Student: The target is the glycine cleavage system H protein from leotiomyceta, with this sequence: MASIARCLRIARPSVVSAFAQSSVRIARPFSVTANNELRKYTREHEWIELSDDKKTGYVGISSYAAKALGDVVFVELPEEGKEVHAGDALGAVESVKSAADINAPVSCKVIASNLTLEESPSTINKVPEDHSASGGWVAKVQVTDQGIADLEKLMDEEAYKEFTAAEDH

The starting minibinder is: SFEEGVETLKRLKRRFRRRLLAIKRNFSGSRRWAASKEARREYVAALRRVLEENDGERFLERLREIGFF

Backbone model:
């Protein structure tokens, strides 16, 4: 019962992850296209959204993973100051259906945890990929020097969509 | 009843939270992670039993409506 990916294989969800909302804010076309370089995904269905300087970022689980988990009832958040290598367990998500570790996408140090998830873990079901104050992000992290190298192993959003589409078949 | 099920879940959550605090006090590193994982598994198993005893999916839907989680 280690990773989100293992839980997904056992459940074999047939649901394709809903793509991000169609942009009703068409007035900003180029700023939207730049997001692909700042958002990366793991094969274990974690995401990281980087700051412009790539020194900090937000971490969470993908919409695909949140749908496969079902109703989230508890999130174990990392302690501030915790240092981890890529692939180490950063936290955990428990749902009515299953449980999964949230693995660090890159080597990093935890700056903050999304404490609203202690009271409202279902926020992960509603807005899993939103890194705003009311979003379902799990942790804000400082990317280490090794973490910058780790980013090169991750998928961008297009590659991730292809990856999840292939898993559904 | 729904009210009785919710009170049962509240007691379960309080016991679970108390257990997590004790684990954080007494363990660190991989031992804390393993103990927390065991506690989480037991909590979810107990939660599932309460759901089954209280009309299952219908009870869960009502919990969503009140934002219990």
């Amino acid at each position: 019962m280690a990773s989100i990916a293992r839980c997904l294989r056992i459940a074999r969800p047939s649901v394709v992850s809903a793509f991000a909302q169609s942009s009703v804010r068409i007035a900003r076309p180029f700023s939207v296209t730049a997001n692909n370089e700042l958002r990366k995904y793991t094969r274990e269905h974690e995401w990281i959204e980087l700051s412009d300087d790539k020194k900090t970022g937000y971490v969470g689980i993908s919409s695909y993973a949140a749908k496969a988990l079902g109703d989230v009832v508890f999130v174990e958040l990392p302690e501030e100051g915790k240092e981890v290598h890529a692939g180490d367990a950063l936290g955990a998500v428990e749902s009515v259906k299953s449980a999964a570790d949230i693995n660090a996408p890159v080597s990093c140090k935890v700056i903050a945890s999304n404490l609203t998830l202690e009271e409202s873990p279902s926020t992960i079901n509603k807005v899993p990929e939103d890194h705003s104050a009311s979003g379902g992000w799990v942790a804000k992290v400082q990317v280490t020097d090794q973490g910058i190298a780790d980013l090169e192993k991750l998928m961008d959003e297009e590659a991730y969509k292809e990856f999840t589409a292939a898993e559904d078949h | 009843s729904f009210e009785e099920g919710v009170e049962t879940l509240k007691r379960l959550k309080r016991r679970f939270r108390r257990r997590l605090l004790a684990i954080k006090r007494n363990f660190s590193g991989s031992r804390r992670w393993a103990a927390s994982k065991e506690a989480r598994r037991e909590y979810v198993a107990a939660l599932r039993r309460v759901l089954e005893e209280n009309d299952g999916e219908r009870f869960l839907e009502r919990l969503r409506e009140i934002g219990f989680f």

Structures and binding outcomes here are all computer predictions, not measurements.

In the first round, is R48Y a gain-of-affinity mutation?

Tutor: No, predicted affinity falls sharply. Arg48, on the binder's second helix, hydrogen-bonds to the backbone of the target's Val96 and Lys97. With tyrosine there, no reliable complex emerges, perhaps because a rigid ring cannot reach that loop as arginine does. The starting design remains our template, the best design so far.

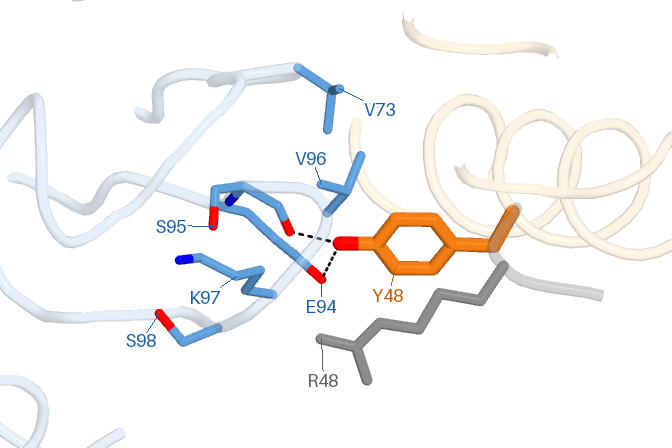
R48Y near the target's Val96 and Lys97, with the old side chain gray, the new one orange and target residues blue. Each close-up shows one of several predicted models, with close polar atoms joined by dashes; the text goes by what most predictions agree on, which may be fewer bonds.

Student: What is the verdict on W33Y with L51V?

Tutor: Detrimental, as predicted. On the second helix, Trp33 lies against the target's Glu76, Ala89, Gly91 and Ala92, and Leu51 against its Val96. Neither smaller replacement keeps a steady contact, and the binder's Leu60 loses touch with the target's Asp71. Both sites may need the bulk, but the two effects cannot be separated.

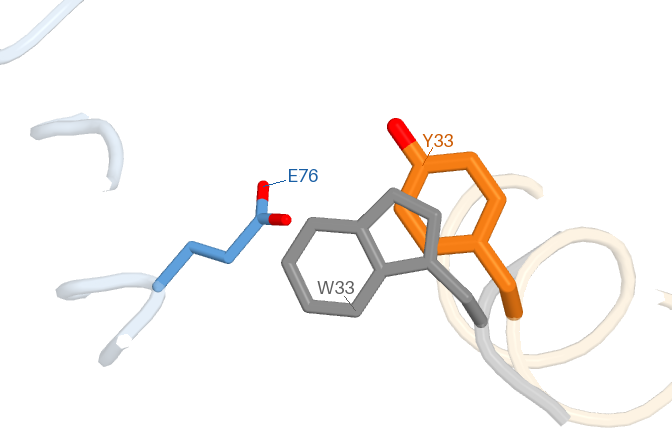
W33Y near the target's Glu76, with the old binder laid onto the new pose.

Student: Does the R64S variant bind more tightly than the template?

Tutor: No, it is expected to bind far less tightly. Arg64, on the third helix, rests against the target's Asp71 and forms a salt bridge with it. Serine is short and uncharged, which probably explains why the variant cannot be placed with confidence.

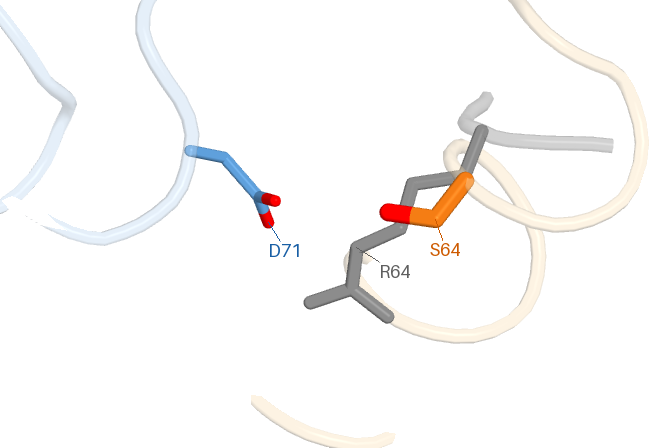
R64S near the target's Asp71.

Student: Does R41H with D55G represent an improvement?

Tutor: No, modelled binding is about the same. Neither Arg41 on the second helix nor Asp55 in a binder loop holds a steady contact. The histidine only grazes the target's Glu94 and the glycine adds no contact, so the template stays.

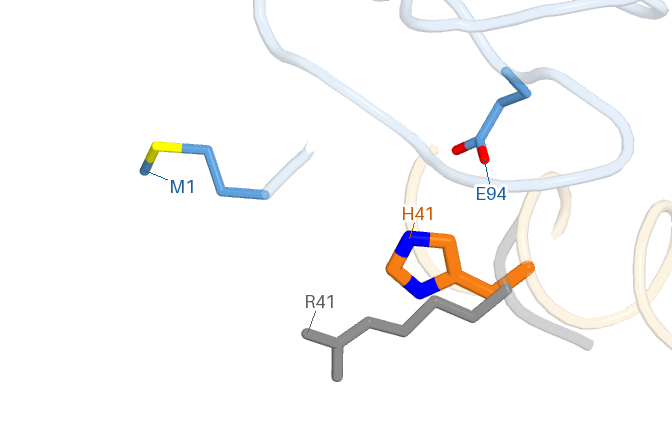
R41H with the target's Met1 and Glu94.

Student: Is the binder worse after K37M?

Tutor: Yes, it is predicted to bind worse, and its placement becomes uncertain. Lys37, on the second helix, only brushes the target's Met1, which hardly explains the loss. Its positive charge might suit the acidic surface nearby.

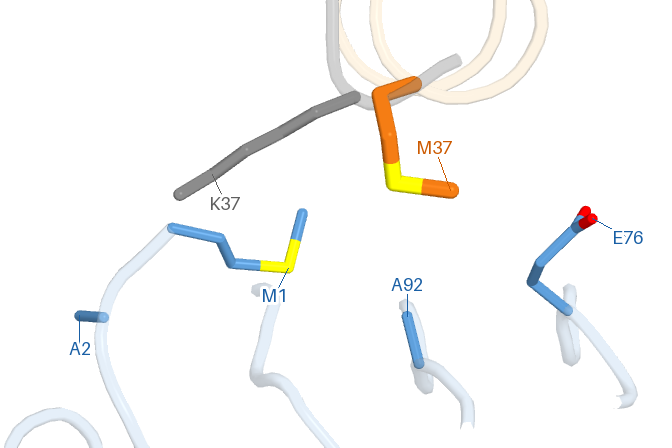
K37M with the target's Met1, Ala2, Glu76 and Ala92.

Student: Is R64P a gain-of-affinity mutation?

Tutor: No, computed affinity drops steeply, with no dependable binding position. Proline can disrupt a helix, but serine fares badly here too. The shared cause is probably the loss of arginine's pairing with the target's Asp71.

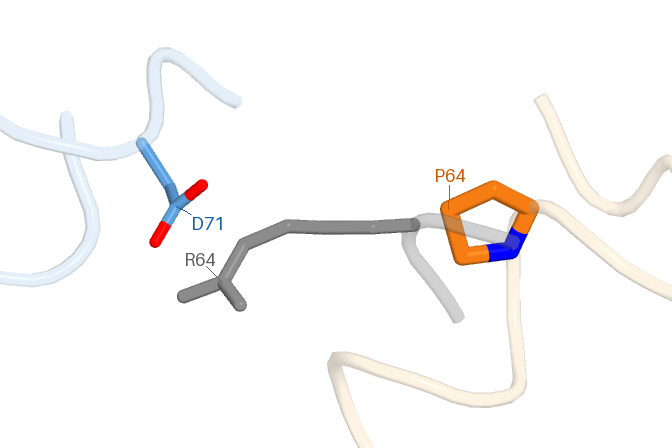
R64P near the target's Asp71, with the variant laid onto the template's pose.

Student: What is the verdict on R40I with F69Y?

Tutor: Strongly detrimental in the prediction, which finds no convincing complex. Arg40, on the second helix, lies against the target's Phe74 and forms salt bridges with its Glu76 and Glu94. Phe69, the binder's last residue, contacts the target's Val73 and hydrogen-bonds through its backbone to Ser122. Isoleucine cannot form salt bridges, and tyrosine adds a polar group near a nonpolar contact, so either could contribute.

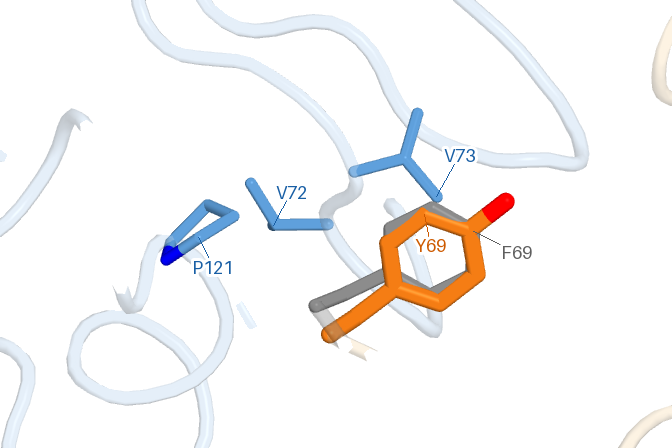
F69Y with the target's Val72, Val73 and Pro121.

Student: Does the variant with E4A and L21A bind more tightly than the template?

Tutor: Yes, it is predicted to bind more tightly, and it becomes the template. Both positions are on the first helix and neither has a steady target contact before or after, so contacts do not explain the gain. Alanine favors helices and might steady this one, but neither mutation can be credited alone.

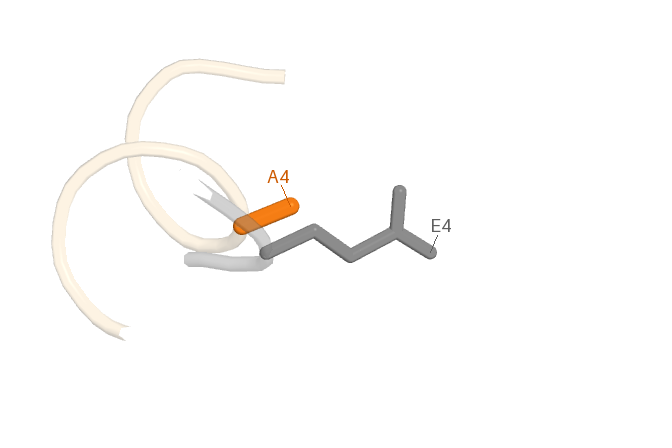
E4A, with no target residue close enough to be drawn.

Student: Does R41H with F69W represent an improvement?

Tutor: No, the prediction is a regression. The binder's Trp69 keeps phenylalanine's contacts with the target's Val73 and Ser122, and His41 again just grazes the target's Glu94. Elsewhere, the binder's Leu60 loses its contact with the target's Asp71. That may reflect a slightly altered fit, though either mutation could cause it.

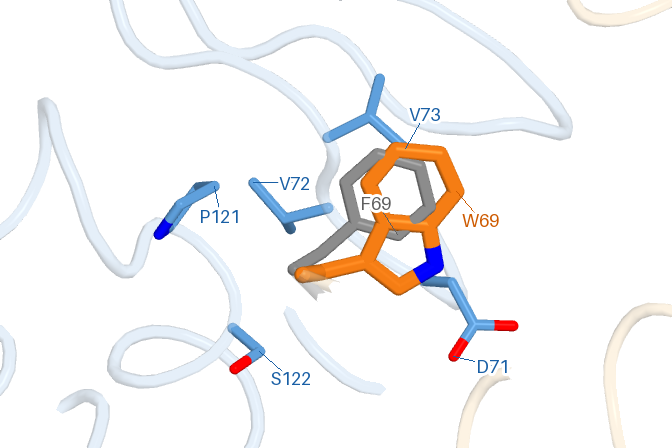
F69W with the target's Asp71, Val72, Val73, Pro121 and Ser122.

Student: Is the binder worse after G67N?

Tutor: No, it is expected to bind better. Gly67, in the binder's tail, has no steady contact, whereas asparagine hydrogen-bonds to the target's Lys126. Its amide oxygen is a natural partner for lysine, and that added bond plausibly explains the gain. Asn67 joins the template.

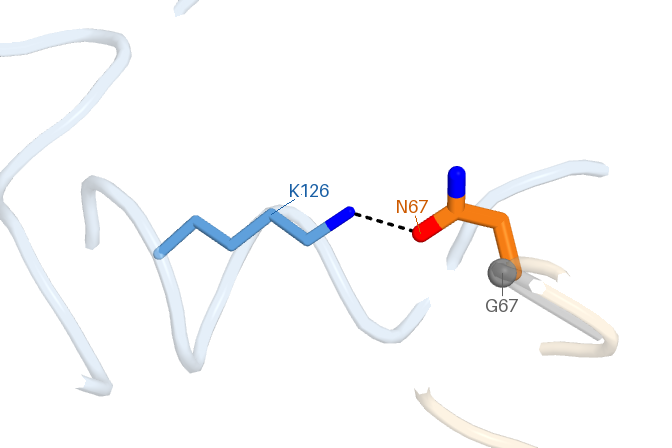
G67N near the target's Lys126.

Student: Is R41H by itself a gain-of-affinity mutation?

Tutor: No, it greatly reduces predicted affinity. As before, a binder arginine with no steady contact becomes a histidine that skims the target's Glu94, which does not explain so large a loss. The same mutation was neutral alongside D55G on an earlier template, so its effect seems to depend on context.

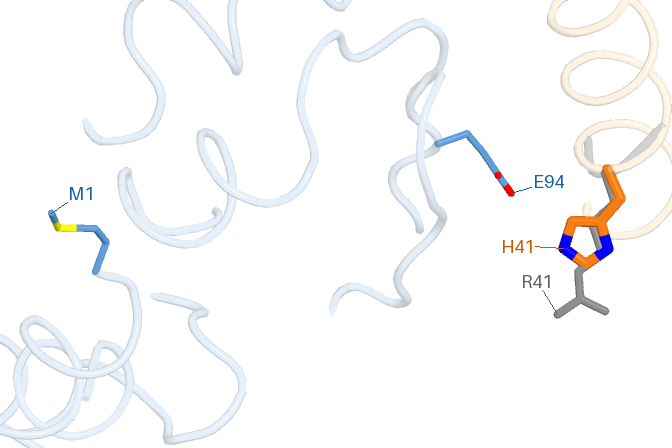
R41H with the target's Met1 and Glu94.

Student: What is the verdict on L20K with L60Y?

Tutor: Heavily detrimental, by the prediction, with no trustworthy pose. Leu20, on the first helix, sits against the target's Phe74, and Leu60, on the third, against its Asp71 and Val96. Lysine brings charge to a hydrophobic contact and tyrosine may crowd its site, but their shares are unknown.

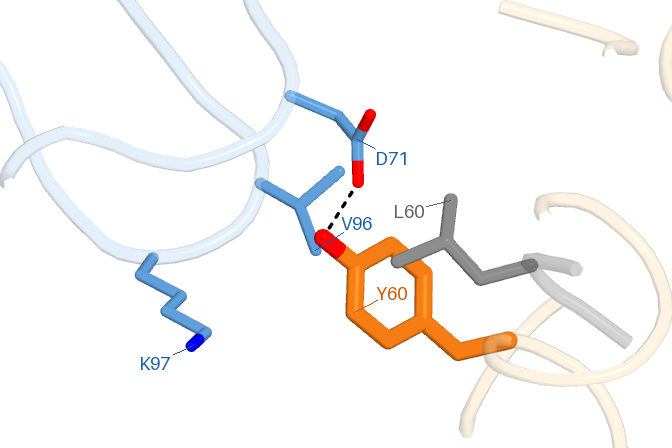
L60Y with the target's Asp71, Val96 and Lys97.

Student: Does the L20Y variant bind more tightly than the template?

Tutor: Yes, much more tightly in the model, and it becomes the template. Tyrosine keeps leucine's contact with the target's Phe74, now pairing aromatic side chains. Contacts also appear elsewhere: the binder's Arg17 settles against the target's Glu119, its Lys24 forms a salt bridge with Glu118, and its Gly29 backbone hydrogen-bonds to Glu79. The larger ring may seat the first helix so that these can form.

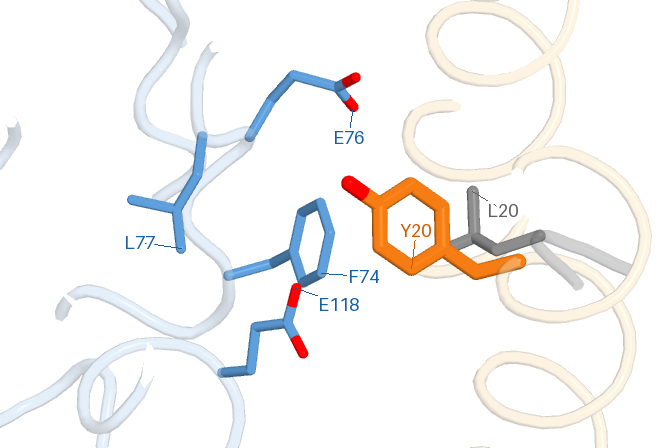
L20Y with the target's Phe74, Glu76, Leu77 and Glu118.

Student: Does R40Q represent an improvement?

Tutor: No, it is a large predicted regression, and the pose becomes unreliable. Glutamine can hydrogen-bond but lacks the charge for salt bridges with the target's Glu76 and Glu94. This mutation stands alone, so it points to the binder's Arg40 as an anchor, consistent with the earlier pair containing R40I.

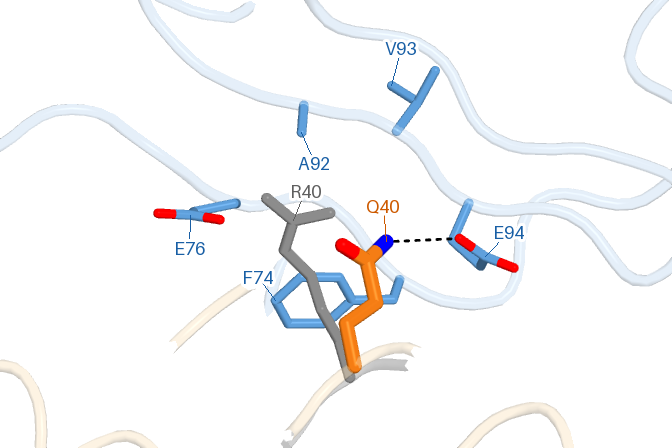
R40Q with the target's Phe74, Glu76, Ala92, Val93 and Glu94.

Student: Is the binder worse after L47E?

Tutor: Yes, modelled binding is far worse, with no clear docking position. Leu47, on the second helix, presses against the target's Val73. Glutamate would put a negative charge into a hydrophobic contact on an already acidic surface, which is likely costly.

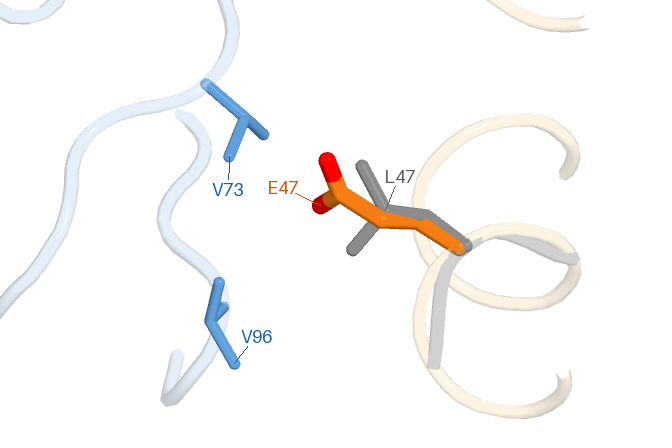
L47E near the target's Val73 and Val96, with the variant laid onto the template's pose.

Student: Is Y43R a gain-of-affinity mutation?

Tutor: No, predicted affinity falls a long way, and no credible complex forms. Tyr43, on the second helix, makes only glancing contact with the target's Val73, too little to explain this. Its ring may support the binder's own packing, or arginine may be unwelcome beside a nonpolar patch.

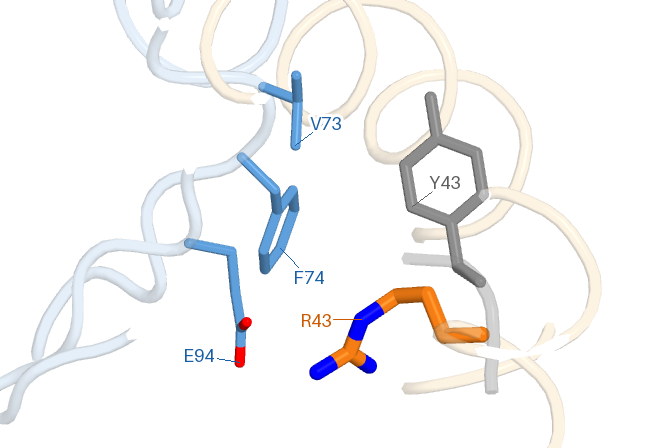
Y43R near the target's Val73, Phe74 and Glu94, with the variant laid onto the template's pose.

Student: What is the verdict on K24P with F69V?

Tutor: Very detrimental, as computed. Proline, which may also bend the first helix, gives up Lys24's salt bridge with the target's Glu118. Valine loses Phe69's contacts with the target's Val73 and Ser122. The binder shifts: its Trp33 now meets the target's Phe74 and Val75, and its Tyr43 meets Phe74, while its Arg17 leaves Glu118 and Glu119 and its Tyr20 leaves Phe74. The new contacts apparently do not compensate, and either mutation could drive the shift.

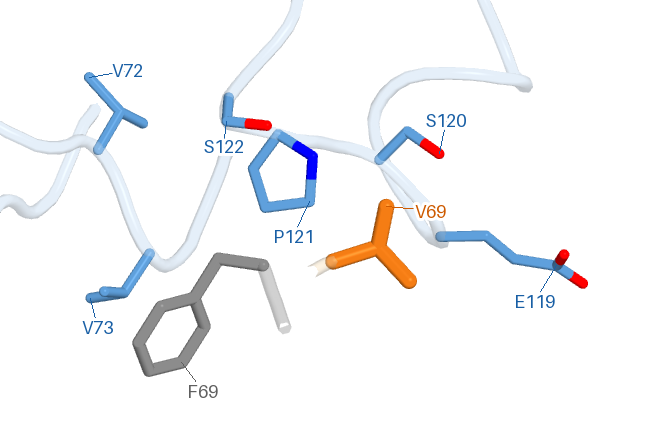
F69V with the target's Val73, Pro121 and Ser122.

Student: Does the variant with Y20L and A34E bind more tightly than the template?

Tutor: No, it is predicted to bind much less tightly. The binder's Leu20 still contacts the target's Phe74, but its Arg17 no longer lies against Glu119. Position 34, on the second helix, has no steady contact as alanine or glutamate. The loss fits a reversal of the L20Y gain, although the added negative charge may contribute.

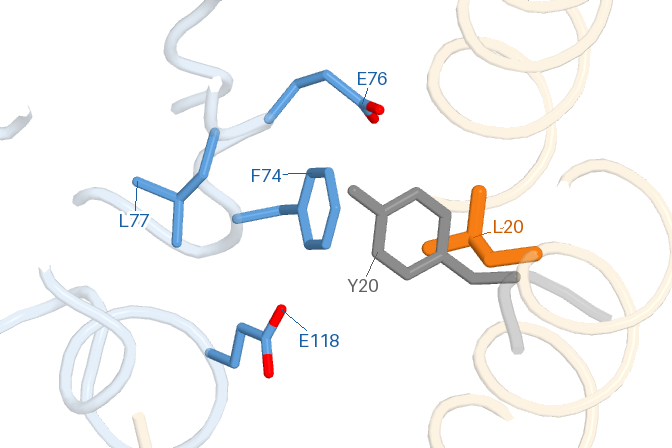
Y20L with the target's Phe74, Glu76, Leu77 and Glu118.

Student: Which design is best overall?

Tutor: The one carrying E4A, L21A, G67N and L20Y. It has a confidently modelled interface and is predicted to bind far better than the start. Its sequence is: SFEAGVETLKRLKRRFRRRYAAIKRNFSGSRRWAASKEARREYVAALRRVLEENDGERFLERLREINFF

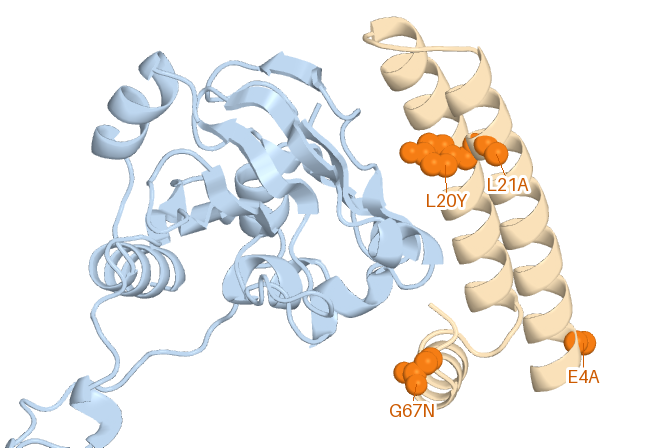
The final complex, with the target pale blue, the binder pale orange and side chains that differ from the start as orange spheres.

Student: What does this target want from a binder?

Tutor: The predictions favor a hydrophobic center with charged and polar partners around it. At the center, the binder's Phe16 and Tyr20 cover the target's Phe74, with tyrosine preferred to leucine at 20. Its Leu47 and Phe69 meet the target's Val73, and its Leu51 and Leu60 meet Val96. To one side, the binder's bulky Trp33 covers the target's Glu76, Ala89 and Gly91.

Around these, single mutations support arginine at binder position 40 for the target's Glu76 and Glu94, at 64 for Asp71, and at 48 for the Val96 backbone. They also support asparagine at 67 for the target's Lys126. The binder's Arg17, Lys24 and Arg32 pair with the target's Glu119, Glu118 and Glu79 respectively, though none is tested alone.

The predictions argue against removing the anchoring arginines, putting charge into hydrophobic contacts or introducing proline into the helices. Shrinking the large packing residues also looks risky, though that evidence comes from paired mutations. They favor keeping the binder's Lys37, Arg41 and Tyr43 too, since a residue with little visible contact can still be costly to replace.